Designing a nanobody against a Saccharopolyspora I36 peptidase inhibitor

One aspartate stands out at this site on the target, a peptidase inhibitor family I36 protein from Saccharopolyspora. It sits on a loop, with both framework and CDR2 side chains of the starting nanobody gathered around it. All structures and binding changes here come from a computational model judging predicted interfaces, not from measurement.

Target sequence: MQQATKRWTGRGVALAVAAGAALTMGTIGTAQAATPGVFKLCSKGSYDSYATFPERGGFATFVVRSGTCQDFNYGGNGPERVDIVNADSDGVIGSVTYDGRAGLNIATVDGPSFYPF

Starting nanobody: EVQLLESGGGEVQPGGSLRLSCAASGFTISDNYMSWYRQAPGKQREWVSVIKIDGKTNYAESVKGRFTISRDNAKNTLYLQMSSLRAEDTAVYYCARRQEGGGFPRRPSWGQGTLVTVKP

Structure prediction before any mutation:
Amino acid sequence: MQQATKRWTGRGVALAVAAGAALTMGTIGTAQAATPGVFKLCSKGSYDSYATFPERGGFATFVVRSGTCQDFNYGGNGPERVDIVNADSDGVIGSVTYDGRAGLNIATVDGPSFYPF
Amino acid sequence: EVQLLESGGGEVQPGGSLRLSCAASGFTISDNYMSWYRQAPGKQREWVSVIKIDGKTNYAESVKGRFTISRDNAKNTLYLQMSSLRAEDTAVYYCARRQEGGGFPRRPSWGQGTLVTVKP
């Protein structure tokens, strides 16, 4: 089921979930393979990062230390805003749409900035 | 009860140095992200520096090379050594504590602040 395809299509690619067991996945070009129900955060910059889920009462992930990745099996049944935060400064870097039916993979980098993958 | 008490602020000439201290009680500083923030009059509070649980440090670009964060775990005290001070460093300086773990709500603990004035 997992697809390890890397594409640089810029931010904000909204993906319709096609990650079922069936081979009926959508043909819309995806930047990266994501796992339904999973928010993956990789800290690839010189700082630690975390994410907050404002529509879940402001729930925050634990910190993903620089040089590591973490999968967060948070489910979800539709799109919601997720804020990407620089854990060193508590500064919000930006926001993404996470649809738990599709999943989402995010990498933070120096800037600070981030990109979907 | 968590308490953070900043000290060491004062007036200084441009190019001068100061060392700020933050005495912590009610928690162990080495189990936390410990940070300095500052707030100039009429401005938003801005991050200055962090020392992480593993001892790694990071700095805002505006202070990099001039400020050094450190801690003394035996005294449960956080420090900020400031050098090459400039007028734009004038602010109330706050120390802050943040835990690594997730959940809600995230609530940093703050001290009362100590004023640093760099004469123009």

Numbering is sequential along each chain and follows no antibody scheme. The aspartate is target D88, contacted by binder W47, V50, K52 and N58. Nearby, binder Y33 and K52 engage target D48, binder Y37 hydrogen-bonds to the backbone of target S89, and binder R98 pairs with target D90. Further along, CDR3 meets target Y50 and the stretch from F59 to R65.

Each variant makes a substitution in the binder and is compared with the reference, the best design so far.

1. What does G103S do in CDR3? Predicted binding is weaker. The glycine forms a backbone hydrogen bond with target A60, and adding a side chain may restrict the loop's shape. The variant has no reliable modelled pose, however, so that explanation is tentative. The starting design remains the reference.

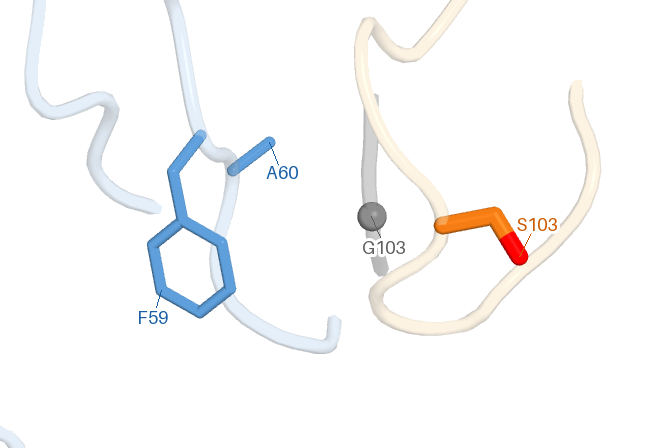
G103S beside target F59 and A60, with the old side chain in gray, the new one in orange and target residues in blue. Each close-up shows one of several predicted models, with close polar atoms joined by dashes; the text follows the consensus of the predictions, so the two can differ.

2. How does K52Q fare in CDR2? It comes out behind in the prediction. The lysine forms salt bridges with target D48 and D88. Glutamine can donate hydrogen bonds but has no positive charge to offer these carboxylates, a likely cost, although its own placement is uncertain.

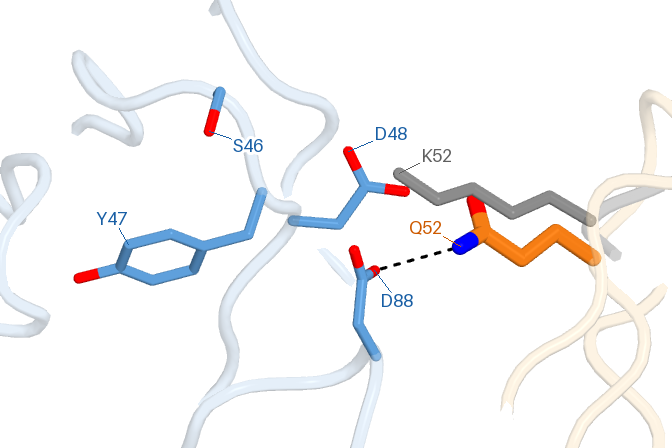
K52Q with target S46, Y47, D48 and D88.

3. What about K52M at the same position? Predicted affinity falls sharply. Methionine is long and flexible like lysine, but cannot replace the salt bridges to target D48 and D88. No dependable pose emerges, so a mismatch between a nonpolar side chain and an acidic patch is an inference from chemistry.

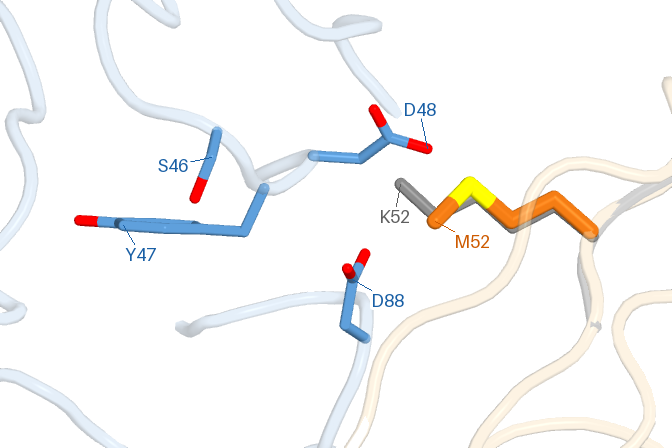
K52M laid onto the earlier design's pose, with target S46, Y47, D48 and D88.

4. What happens when G103W puts a large ring into CDR3? Predicted binding is about the same, and the reference stands. The tryptophan rests against target R56 and F59, while binder G102 takes over the backbone hydrogen bond to target A60. Binder E100 loses its backbone bond to target V63 and its salt bridge to R65, and binder F104 leaves target F59. The gains and losses appear to cancel. Since this bulky residue is tolerated, lack of room is a poor explanation for the serine result.

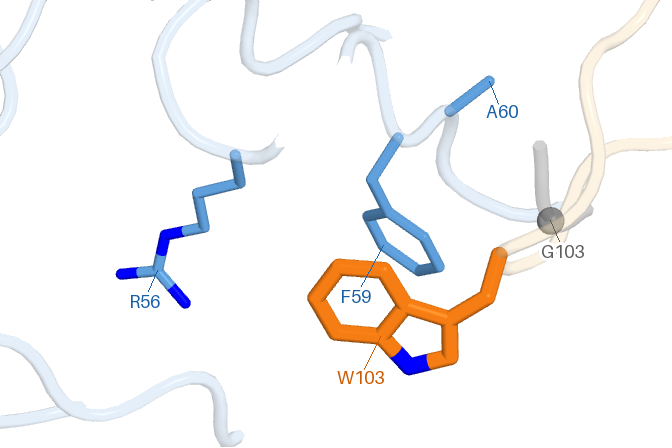
G103W with target R56, F59 and A60.

5. How does the complex respond to K52H? The substitution is predicted to destabilize it greatly. Histidine is shorter than lysine and mostly uncharged at neutral pH, so it probably cannot sustain the salt bridges to target D48 and D88. The pose is too uncertain to show what replaces them.

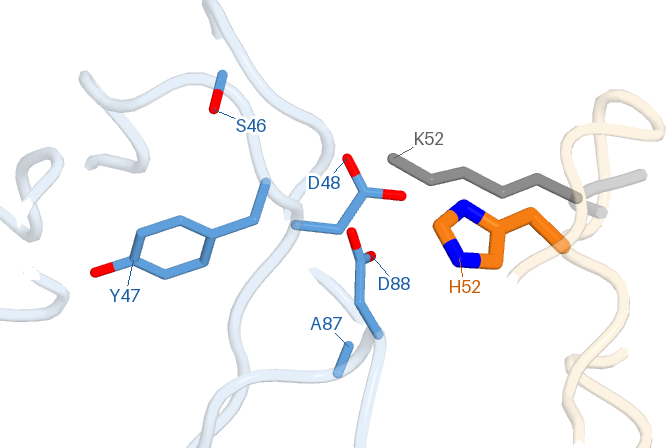
K52H with target S46, Y47, D48, A87 and D88.

6. What is the effect of G102T in CDR3? It is computed to be unfavorable. The glycine only grazes target A60, T61 and F62, so there is little direct contact to lose. Branched threonine might disturb the loop's conformation, but without a trustworthy pose the cause stays open.

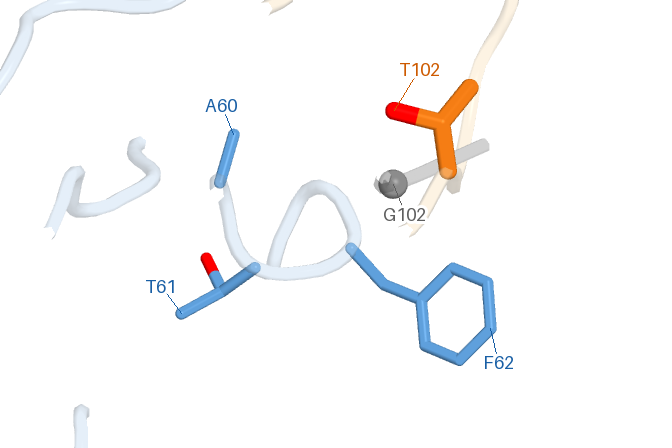
G102T near target A60, T61 and F62.

7. Further along CDR3, what does R106Q change? Predicted affinity holds roughly level, and the substitution is not kept. The arginine lies against target Y50 and A60 and hydrogen-bonds to the backbone of T61. Glutamine makes no lasting contact, while binder P105 settles against target G58. Either the arginine contributes little overall or the new packing offsets its loss.

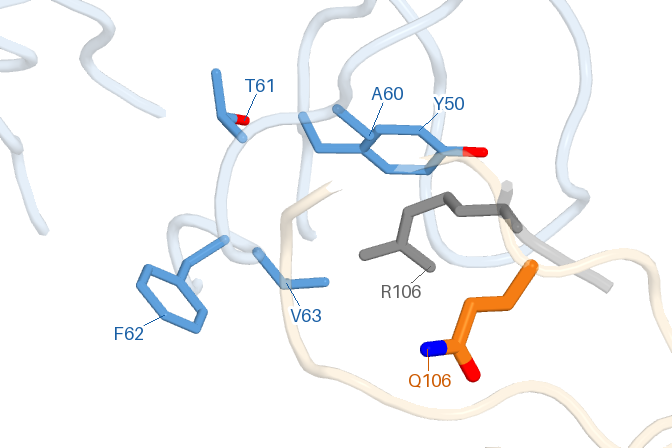
R106Q with target Y50, A60, T61, F62 and V63.

8. How does P108K fare near the end of CDR3? It comes out ahead in the prediction and becomes the reference. The proline has no persistent contact with the target, whereas lysine reaches target D90 and forms a salt bridge. That aspartate already pairs with binder R98, and the acidic surface seems to welcome more positive charge. The gain comes despite the loss of the backbone hydrogen bond between binder E100 and target V63.

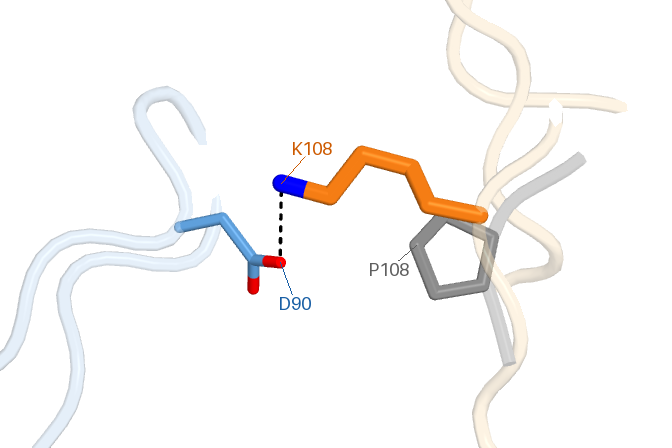
P108K with target D90.

9. With K108 in the binder, what does K52H do? Predicted binding is weaker, so lysine stays. This time the histidine can be placed: it sits against target D48 and D88 and hydrogen-bonds to D88, but the salt bridges are gone. Binder Y33 gains packing against target D48, and binder E100 loses it against target V63. A hydrogen bond appears to be an inadequate replacement for charge pairing here.

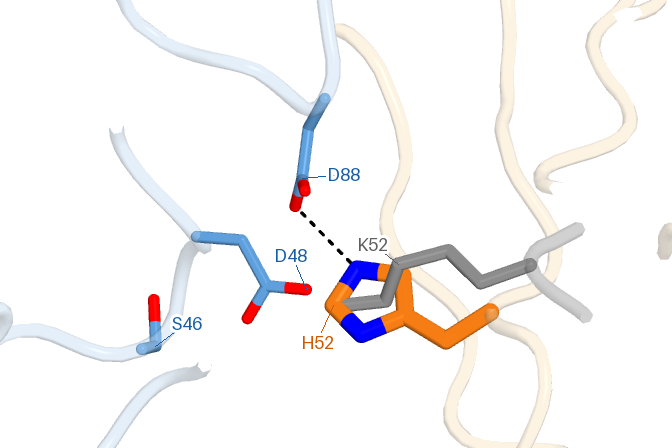
K52H with target S46, D48 and D88.

10. What comes of G102P in CDR3? The prediction is essentially unchanged, and glycine is retained. Where glycine only brushes the target, proline packs against target F62, and binder Y33 picks up contact with target A87. The added packing brings no clear benefit. Still, the tolerance of rigid proline suggests that the trouble with threonine is more specific than lost flexibility.

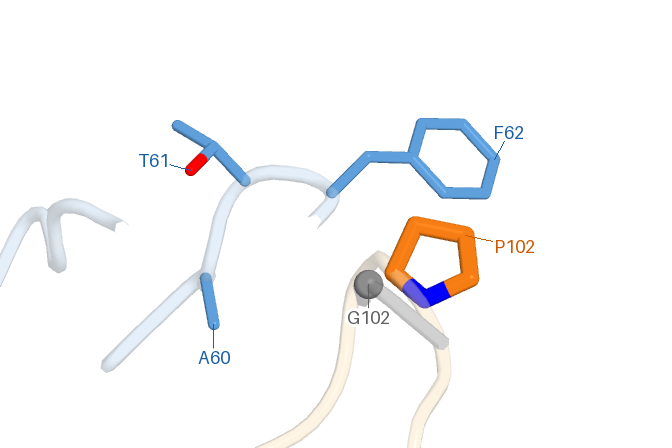
G102P near target A60, T61 and F62.

11. How does F104I, trading a CDR3 ring for a branched chain, compare? It is computed to be roughly neutral and is not carried forward. The phenylalanine lies over target G57, G58 and F59. Isoleucine keeps none of this consistently, and binder R106 also loses its packing against target A60. These contacts seem to contribute less than the structure suggests.

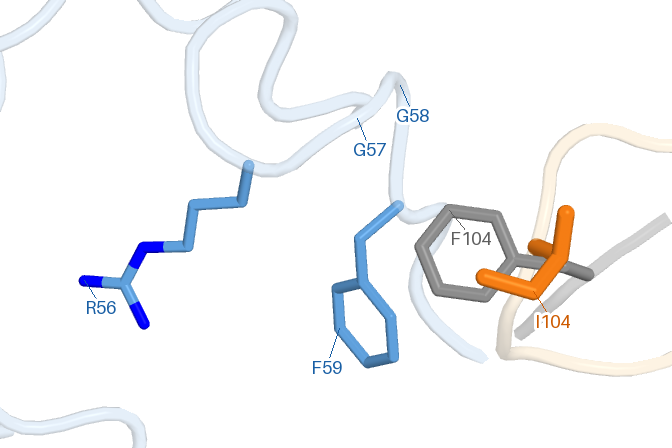
F104I with target R56, G57, G58 and F59.

12. What does an aromatic side chain do in R106W? Predicted affinity falls, leaving the reference as it is. The arginine rests against target Y50 and A60, while tryptophan finds no stable contact. Glutamine also gives up these contacts, on the starting design, without a clear penalty. The bulky ring may therefore be awkward for the loop, though the contacts alone do not explain the difference.

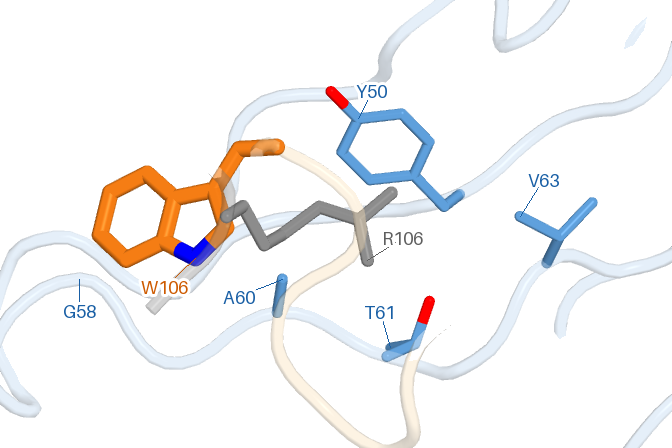
R106W with target Y50, G58, A60, T61 and V63.

13. Back in CDR2, how does K52R compare with the reference? The two come out about even in the prediction, and lysine is kept. Arginine preserves the salt bridges to target D48 and D88 and adds a hydrogen bond to the backbone of target S46, while binder Y33 gains contact with target V63. Of the replacements tried here, only this positively charged one is tolerated, which points to charge as the requirement.

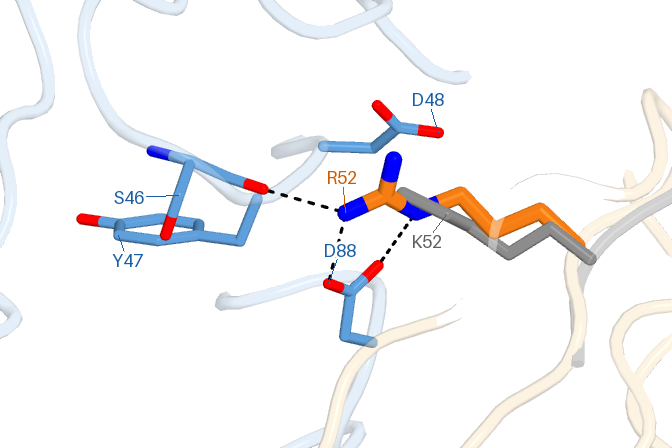
K52R with target S46, Y47, D48 and D88.

14. What happens when Y33W enlarges a ring in CDR1? Predicted binding is stronger, and Y33W/P108K becomes the reference. The tyrosine hydrogen-bonds to target D48, whereas tryptophan spreads against target D48, V63 and A87. Its broader surface plausibly outweighs the lost hydrogen bond. Some packing also disappears elsewhere: binder K52 against target D88, binder F104 against target G57, and binder R106 against target A60.

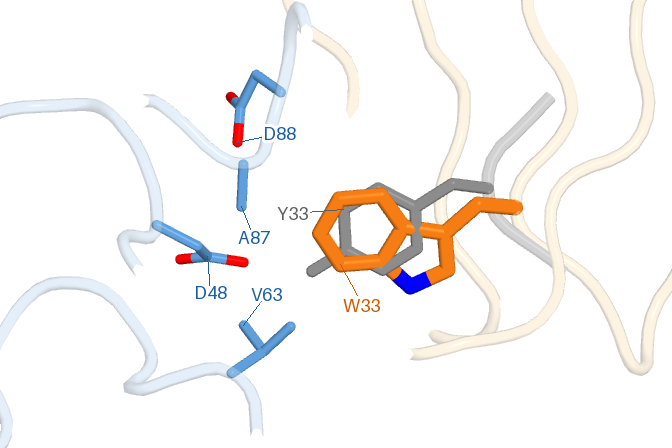
Y33W with target D48, V63, A87 and D88.

15. What is the effect of R106P in CDR3? It is predicted to stabilize the complex and joins the reference. By now the arginine only skims target Y50, T61, F62 and V63. Proline sits against Y50, and its compact ring is generally a good partner for an aromatic side chain. It may also steady the loop. Neither glutamine nor tryptophan makes this contact, although both are tested on earlier references.

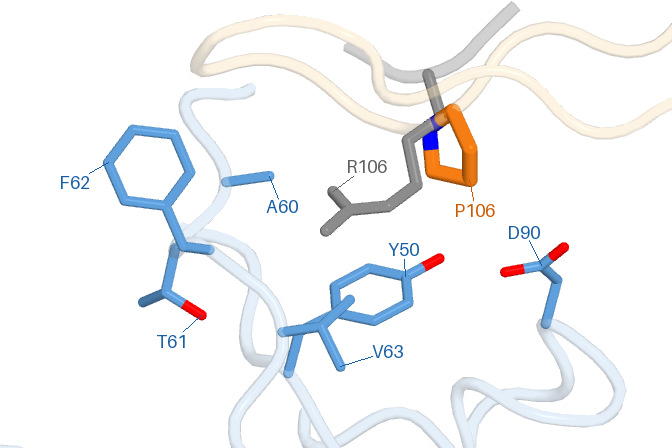
R106P with target Y50, A60, T61, F62, V63 and D90.

16. What does W33A do in CDR1? It comes out far behind in the prediction, so tryptophan stays. Alanine loses the ring's packing against target D48 and A87, and the interface shifts. Binder Y37 moves its hydrogen bond from the backbone of target S89 to D90, binder R98 gains a salt bridge to target D48, and binder K52 packs against target D88 again. Target R65 loses both its salt bridge with binder D54 and its like-charge neighbor, binder K56. These adjustments apparently cannot make up for the missing ring.

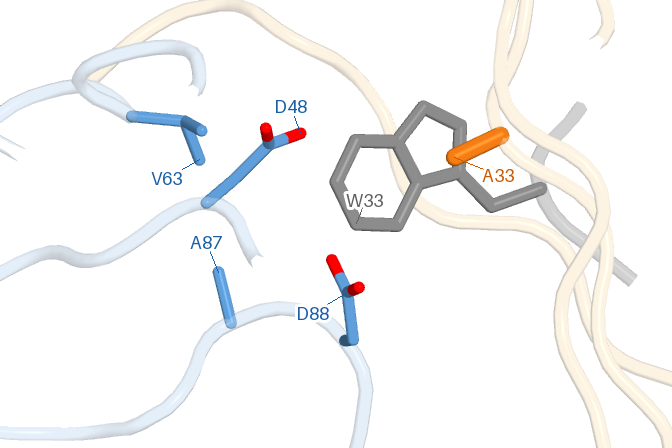
W33A with target D48, V63, A87 and D88.

17. How does F104L fare in CDR3? Predicted affinity barely moves, and the reference is unchanged. Phenylalanine rests on target G58, while leucine makes only glancing contact with target G57, G58 and A60. As with isoleucine, the result suggests that an aromatic ring is dispensable here.

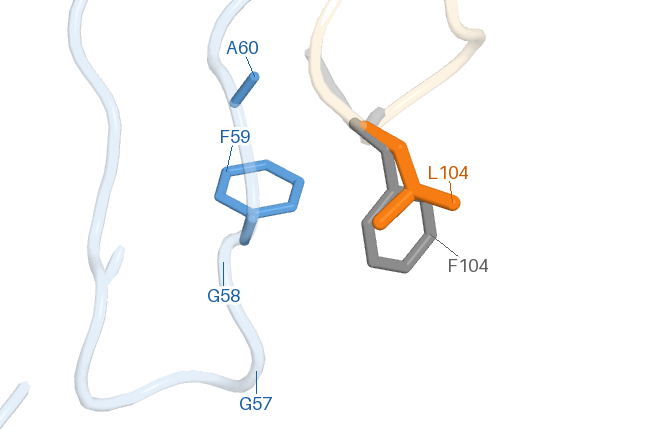
F104L with target G57, G58, F59 and A60.

The best design overall is Y33W/R106P/P108K. Its predicted binding is far stronger than that of the starting nanobody, and its interface is modelled with confidence.

Final nanobody: EVQLLESGGGEVQPGGSLRLSCAASGFTISDNWMSWYRQAPGKQREWVSVIKIDGKTNYAESVKGRFTISRDNAKNTLYLQMSSLRAEDTAVYYCARRQEGGGFPPRKSWGQGTLVTVKP

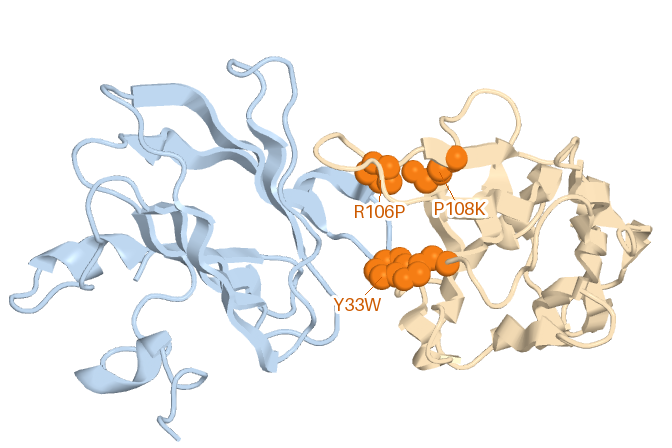
The whole final complex, with the target in pale blue, the binder in pale orange and the side chains of Y33W/R106P/P108K as orange spheres.

The predictions favor a binder that meets the target's aspartates with positive charge. Binder position 52 needs lysine or arginine to bridge target D48 and D88, and a lysine at binder position 108 usefully joins R98 at target D90. They also favor well-placed rings: tryptophan at binder position 33 against target D48 and A87, and proline at binder position 106 against target Y50. Binder Y37, W47, V50 and N58 contact target D88 or S89 in both the starting and final models, but no variant tests them.

The substitutions to avoid, by these predictions, are glutamine, methionine or histidine at binder position 52, alanine at 33 and tryptophan at 106. The middle of CDR3 yields no computed gain among the changes tried: G102T and G103S are unfavorable, while G102P, G103W, F104I and F104L make little difference.